A tyrosine on one helix of the target, a bacterial PqqD family protein, marked the site, where it formed a hydrophobic patch with residues of the neighbouring strands. The binder was a 78-residue miniprotein. All structures were predicted, and every binding outcome was computed from them rather than measured.

Target: MEFKRHVKWRTEKFGAVIFETLKEKLFITNDIGADILKGIGEGKAADEIVRELAEIYNCDKAVIQKDVNEYIASLTQNGIIAGETE

Starting binder: KAGRKPFFEEISEDSQKIFRKVFREYKKKMKKIDDDKEAKKEIIKEAEKLLKKEAKKKGISDKEAEILRTAIKILFED

This is the structural model for those sequences.
Amino acid sequence: MEFKRHVKWRTEKFGAVIFETLKEKLFITNDIGADILKGIGEGKAADEIVRELAEIYNCDKAVIQKDVNEYIASLTQNGIIAGETE
Amino acid sequence: KAGRKPFFEEISEDSQKIFRKVFREYKKKMKKIDDDKEAKKEIIKEAEKLLKKEAKKKGISDKEAEILRTAIKILFED
């Protein structure tokens, strides 16, 4: 999965800002959402991102995997990323 | 916890409209200048000024206004 060419984003203290330039729509994330964006920008797969987040936050991988998958689906639905879908 | 609406934050429709207006103005002005760093800095200052004026006019929260000020920096990254 990767960012679409027409999407701009940057990390901030509060999290991140995403701007989808064709729809002209702004999205705001918290700090965990920003960490996921960084992983996507580094070319990491969802599995790797989930594994790293579970380790960083010392939480159950199954719980965070569900939240990450839903977030990635929402990013895809909003035209922010293109990724692996069935 | 990591359960609900988990990583996105809400932003008002008024804030969306303000940023869209600033983006359109900035994009148009940036096309009229080449790689002139000083002209670019002036356009950035004008964009921030317009955003501040519109934020007060619409009465958006101080928190959202600061988010928009930070988001303007996206317009400068090529």

The binder's first strand paired with the target's backbone at I28 and set F8 against that tyrosine, Y71. Its first helix lay over target F19, E24 and L26, and its third helix crossed target K8 to V17. Each mutant was compared with the parent, the best design at that point, and all swaps refer to the binder.

With A71F+I74D, predicted binding held steady. In the third helix, A71 had reached only target L26, whereas phenylalanine also covered K8, W9, R10, V17 and F19. Aspartate kept only R10 of the target surface that I74 had covered. The ring plausibly made up for the lost isoleucine, and the parent was retained.

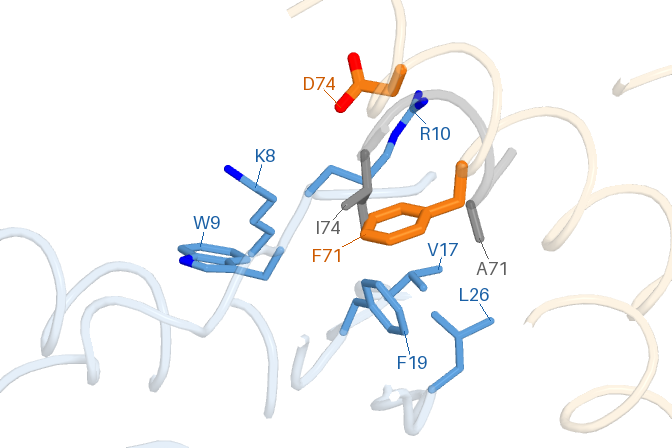
A71F+I74D near target K8, W9, R10, V17, F19 and L26, with old side chains gray, new ones orange and target residues blue. Each close-up shows one of several predicted models, with close polar atoms joined by dashes; the text follows the consensus of the predictions, so the two can differ.

Our calculations indicated that F23I+R24W+I74E strongly disfavored complex formation. In the first helix, I23 left target E24 and only grazed F19, while W24 lost the arginine's salt bridge to E24. E74 paired with target R10, but binder E77 ceased to, and target K8, W9 and V17 lost their isoleucine partner. Contact thus thinned on both helices, with no large side chain added at 71 to compensate.

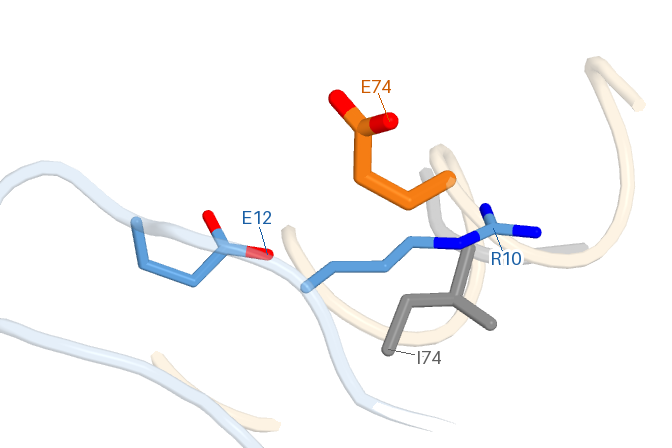
I74E beside target R10 and E12, with the old binder overlaid on the new pose.

The predicted outcome of F8V+L75I was a more stable complex, and this mutant became the parent. On the strand, valine gave up target I18 but still met F27, Y71, S74 and L75. In the third helix, I75 reached target F19, where leucine had made no lasting contact. Valine's preference for strands and the added hydrophobic contact could each have helped.

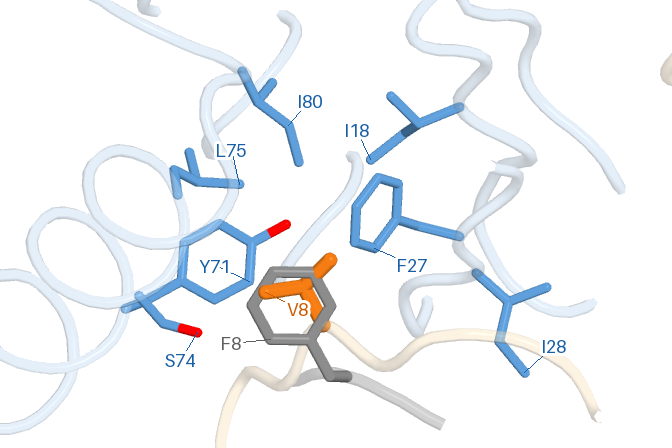
F8V among target I18, F27, I28, Y71, S74, L75 and I80.

What K1N+T70I+K73L produced was tighter modelled binding, so these swaps were carried forward too. Isoleucine at 70 stayed against target E12 and V17 but lost threonine's hydrogen bond to E12 and its contact with R10. Terminal N1 only brushed target Y57, and L73, like the lysine before it, scarcely reached R10. These contacts did not explain the gain.

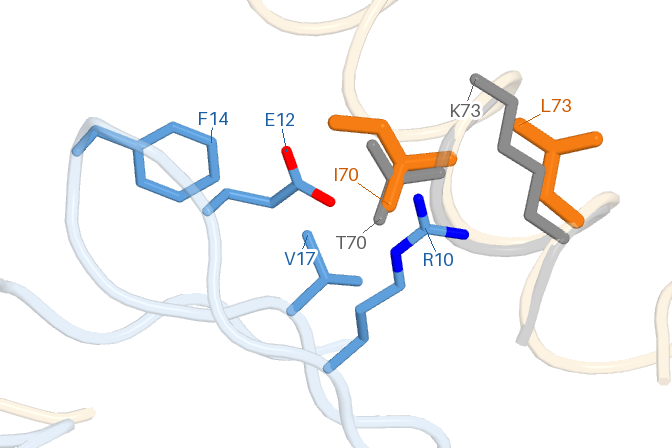
T70I+K73L near target R10, E12, F14 and V17.

The P6D+F7M+I70T mutant was predicted to bind far more weakly than the parent. In the loop before the strand, P6 had nestled among target I32, I36, D67 and Y71. Aspartate left this site, probably a poor match for its hydrophobic walls and acidic D67. M7 took over part of it but lost a backbone hydrogen bond to target N30, and binder K5 lost its salt bridge to E70. T70 touched the same residues as I70, pointing to the loop as the likelier cause.

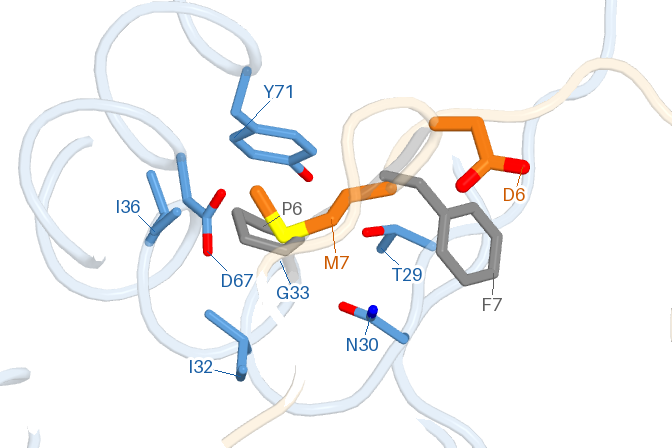
P6D+F7M near target T29, N30, I32, I36, D67 and Y71.

F7H+R24H on the binder left predicted binding level with that of the parent, which was kept. H7 preserved the backbone hydrogen bonds to target T29 and N30, suggesting that this position worked largely through its main chain. H24 replaced the salt bridge to target E24 with a hydrogen bond, apparently an adequate substitute.

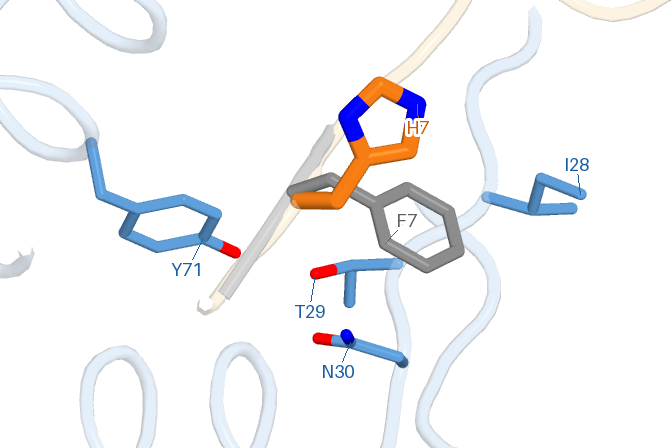
F7H beside target I28, T29, N30 and Y71.

With P6Y+F7Y+E9L, computed binding weakened sharply. Y6 vacated the proline's site and only skimmed target T29 and N30, while Y7 lost its hydrogen bond to N30 and leaned on Y71. L9 kept the strand pairing with target I28, but binder I11 lost its backbone bond to L26. A rearranged loop may have loosened the strand beyond it.

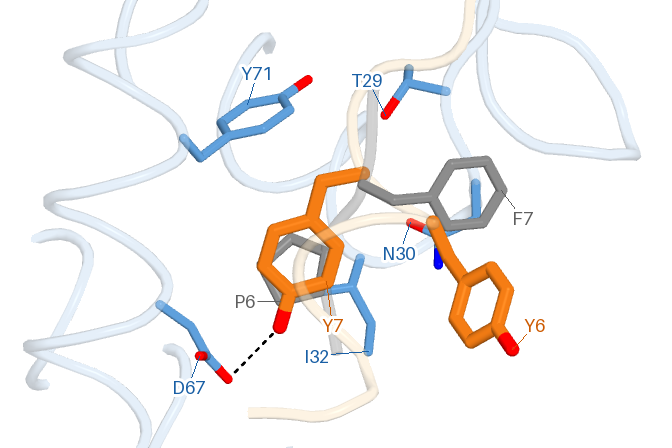
P6Y+F7Y near target T29, N30, I32, D67 and Y71, with the old binder overlaid on the new pose.

Our calculations indicated that E9V+I11V+F19I favored complex formation, making this mutant the parent. V9 and V11 retained the backbone bonds to target I28 and L26, and I19 in the first helix lay against target F19 and L26 as phenylalanine had. Binder F7 and V8 settled against target T29, although F7 lost its hydrogen bond there, and binder I67 regained target F14. Valine at 9 may have steadied the strand, but no swap was tested alone.

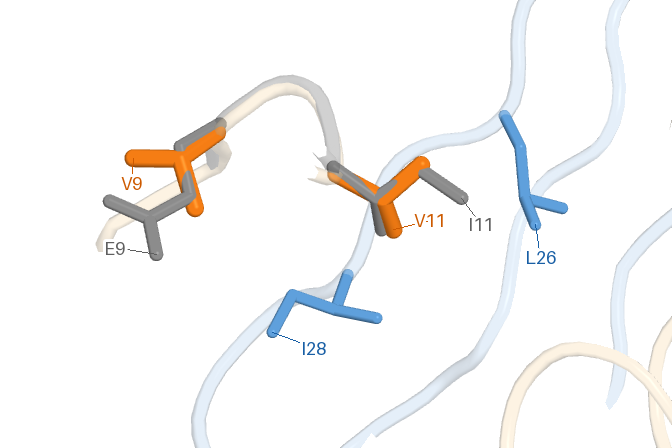
E9V+I11V alongside target L26 and I28.

The modelled outcome of R4Y+P6L+F7G was a greatly destabilized complex. L6 touched the same residues as proline, but Y4 forfeited the loop arginine's salt bridge to target D31 and its contact with Y57. G7 no longer bonded to target N30, and binder K5 parted from D67 and E70. Filling the proline's site was evidently not enough, perhaps because the loop also needed rigidity and its charge pairs.

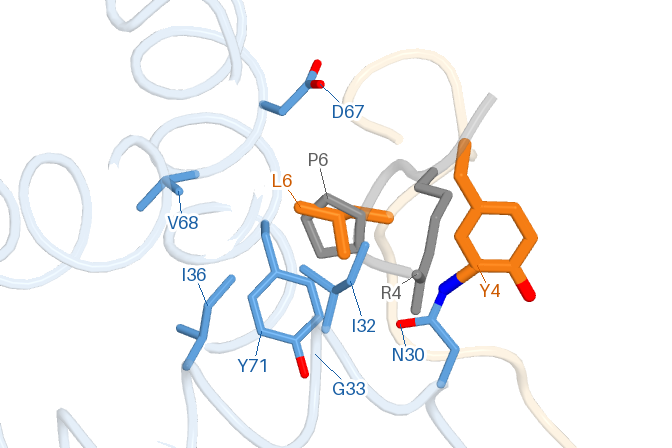
R4Y+P6L near target N30, I32, I36, D67 and Y71.

P6Y+F7G+V8L produced weaker predicted binding. This time Y6 occupied the proline's site, and L8 reached target I80 while leaving T29. However, the bond from position 7 to target N30 disappeared again, as did binder K5's contacts with D67 and E70. Trading proline and phenylalanine for a more flexible pair may have outweighed any benefit of added bulk.

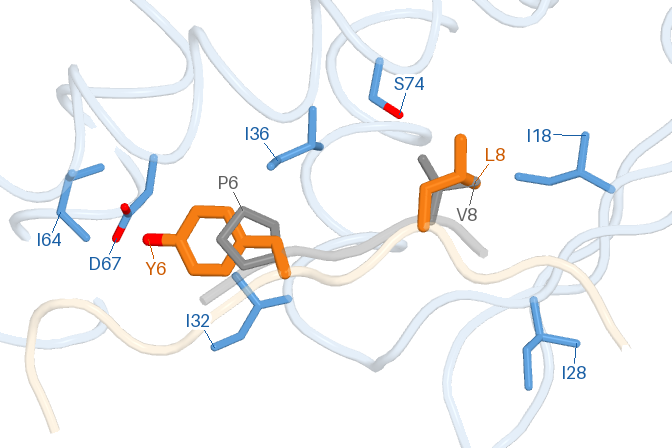
P6Y+V8L near target I18, I28, I32, I36, D67 and S74.

For Q16L+R20D+F23L, computed binding fell far below the parent's. All these swaps lay in the first helix. Q16 and R20 had hydrogen bonded to the target backbone at L26 and E24, and both bonds vanished. D20 also put a negative charge near target E24, a likely source of repulsion, while L23 lost the phenylalanine's hold on target F19 and E24.

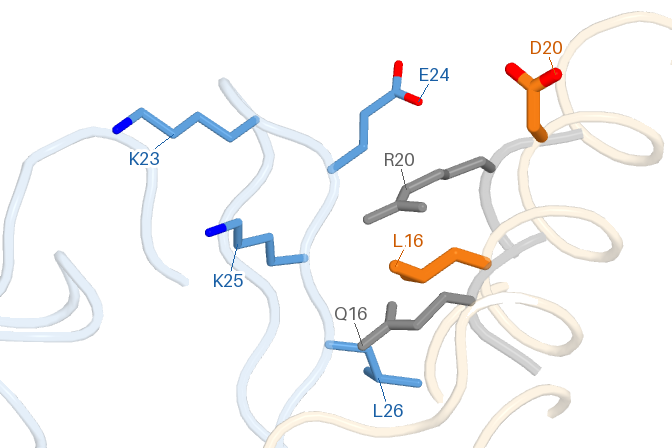
Q16L+R20D facing target K23, E24, K25 and L26.

R4E+R24Q+I75K on the binder lowered predicted binding. E4 lost the salt bridge to target D31, and Q24, unlike the earlier histidine, failed to engage target E24. K75 stayed against target F19 and formed its own salt bridge to E24, but lost the backbone bond to K8. The new charge pair apparently could not offset the removal of both arginines from an acidic surface.

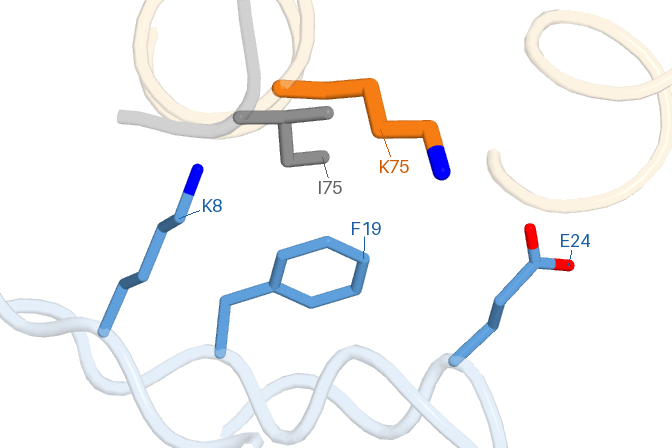
I75K among target K8, F19 and E24.

With R4K+K5Y+V8T, modelled binding weakened. K4 kept the salt bridge to target D31 but missed Y57, and Y5 kept its backbone bond to N30 while losing D67 and E70. T8 hydrogen bonded to target Y71 but withdrew from S74 and L75. A hydroxyl probably suited this largely hydrophobic patch less well than valine's methyl, though the loop swaps could equally have been responsible.

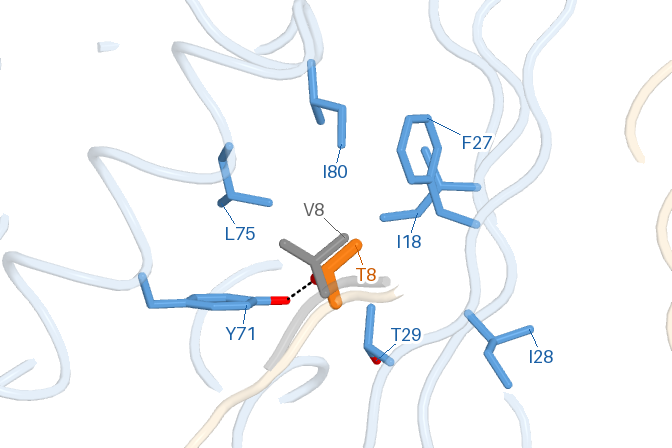
V8T among target I18, F27, I28, T29, Y71, L75 and I80.

Our calculations indicated that F23R+I74Y+E77Y was roughly neutral toward complex formation, and the parent stood. R23 preserved the contacts with target F19 and E24 and added a salt bridge to the latter. Y74 retained only target R10, while Y77, further along the third helix, picked up K8. Gains and losses seemed to cancel.

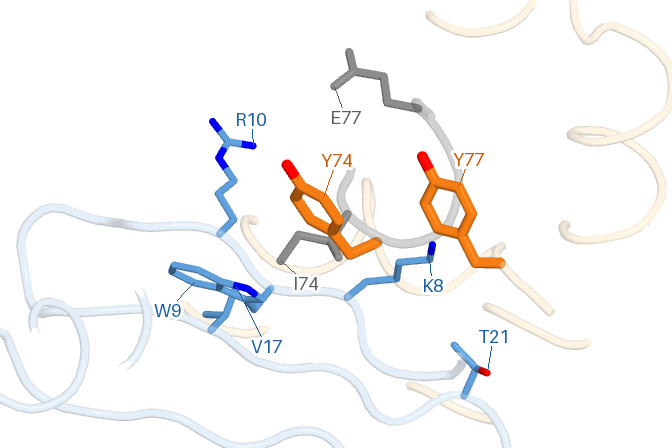
I74Y+E77Y near target K8, W9, R10, V17 and T21.

The predicted outcome of V9Y+E10T+R20L was a much less stable complex. Y9 still paired with target I28, but its strand neighbour T10 lost the glutamate's salt bridge to K25. L20 touched target E24 yet could not hydrogen bond to its backbone as arginine had. The lost polar links offered a plausible explanation, although a cost from tyrosine could not be excluded.

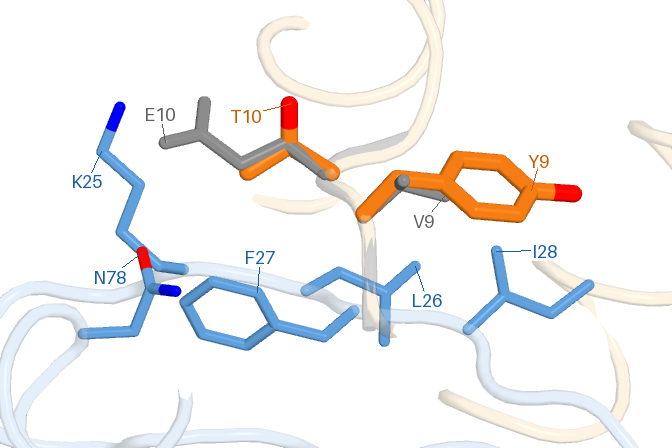
V9Y+E10T alongside target K25, L26, F27, I28 and N78.

What E10Q+V11L+R20G produced was weaker computed binding. L11 extended its reach from target L26 to F27 and I28, but Q10 lost K25, and G20 scarcely met E24. The same polar links were therefore missing as in the preceding mutant, and glycine may also have destabilized the first helix.

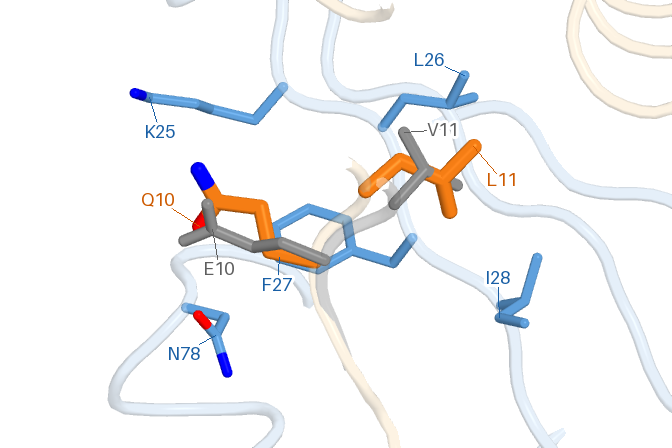
E10Q+V11L alongside target K25, L26, F27, I28 and N78.

The best design overall combined K1N+F8V+E9V+I11V+F19I+T70I+K73L+L75I. It was predicted to bind far better than the starting binder, and its interface was modelled with confidence.

Final binder: NAGRKPFVVEVSEDSQKIIRKVFREYKKKMKKIDDDKEAKKEIIKEAEKLLKKEAKKKGISDKEAEILRIAILIIFED

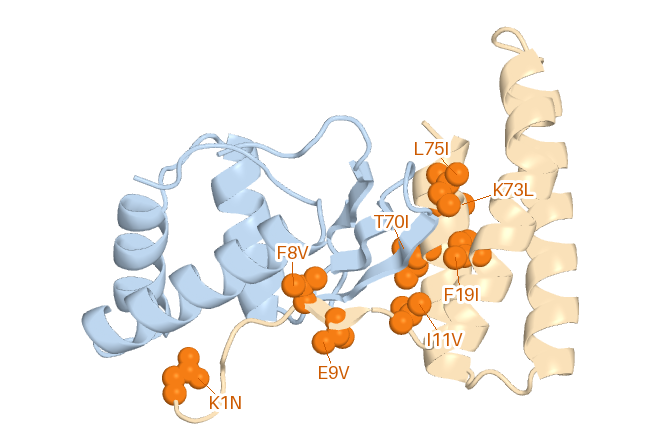
The final complex, with the target pale blue, the binder pale orange and side chains that differ from the start as orange spheres.

The predictions favored a binder strand paired with target L26 and I28, with compact valines at 8, 9 and 11 and an acidic residue at 10 facing target K25. Ahead of it, they favored R4 and K5 against target D31 and E70, and proline at 6 in the hollow by target Y71, with either phenylalanine or histidine at 7. In the first helix, the preferred side chains were hydrogen bond donors at 16 and 20 for the target's backbone, a hydrophobic residue at 19, phenylalanine or arginine at 23, and arginine or histidine at 24 facing target E24. The third helix fared best with isoleucines at 67, 70, 74 and 75, although 74 could be replaced when a nearby aromatic residue covered some of the same surface. Because swaps always came in groups, these preferences remained inferences. The changes to avoid, on these predictions, were replacing P6, R4, E10 or R20, putting glycine at 7, and bringing acidic side chains toward target E24, D31 or D67.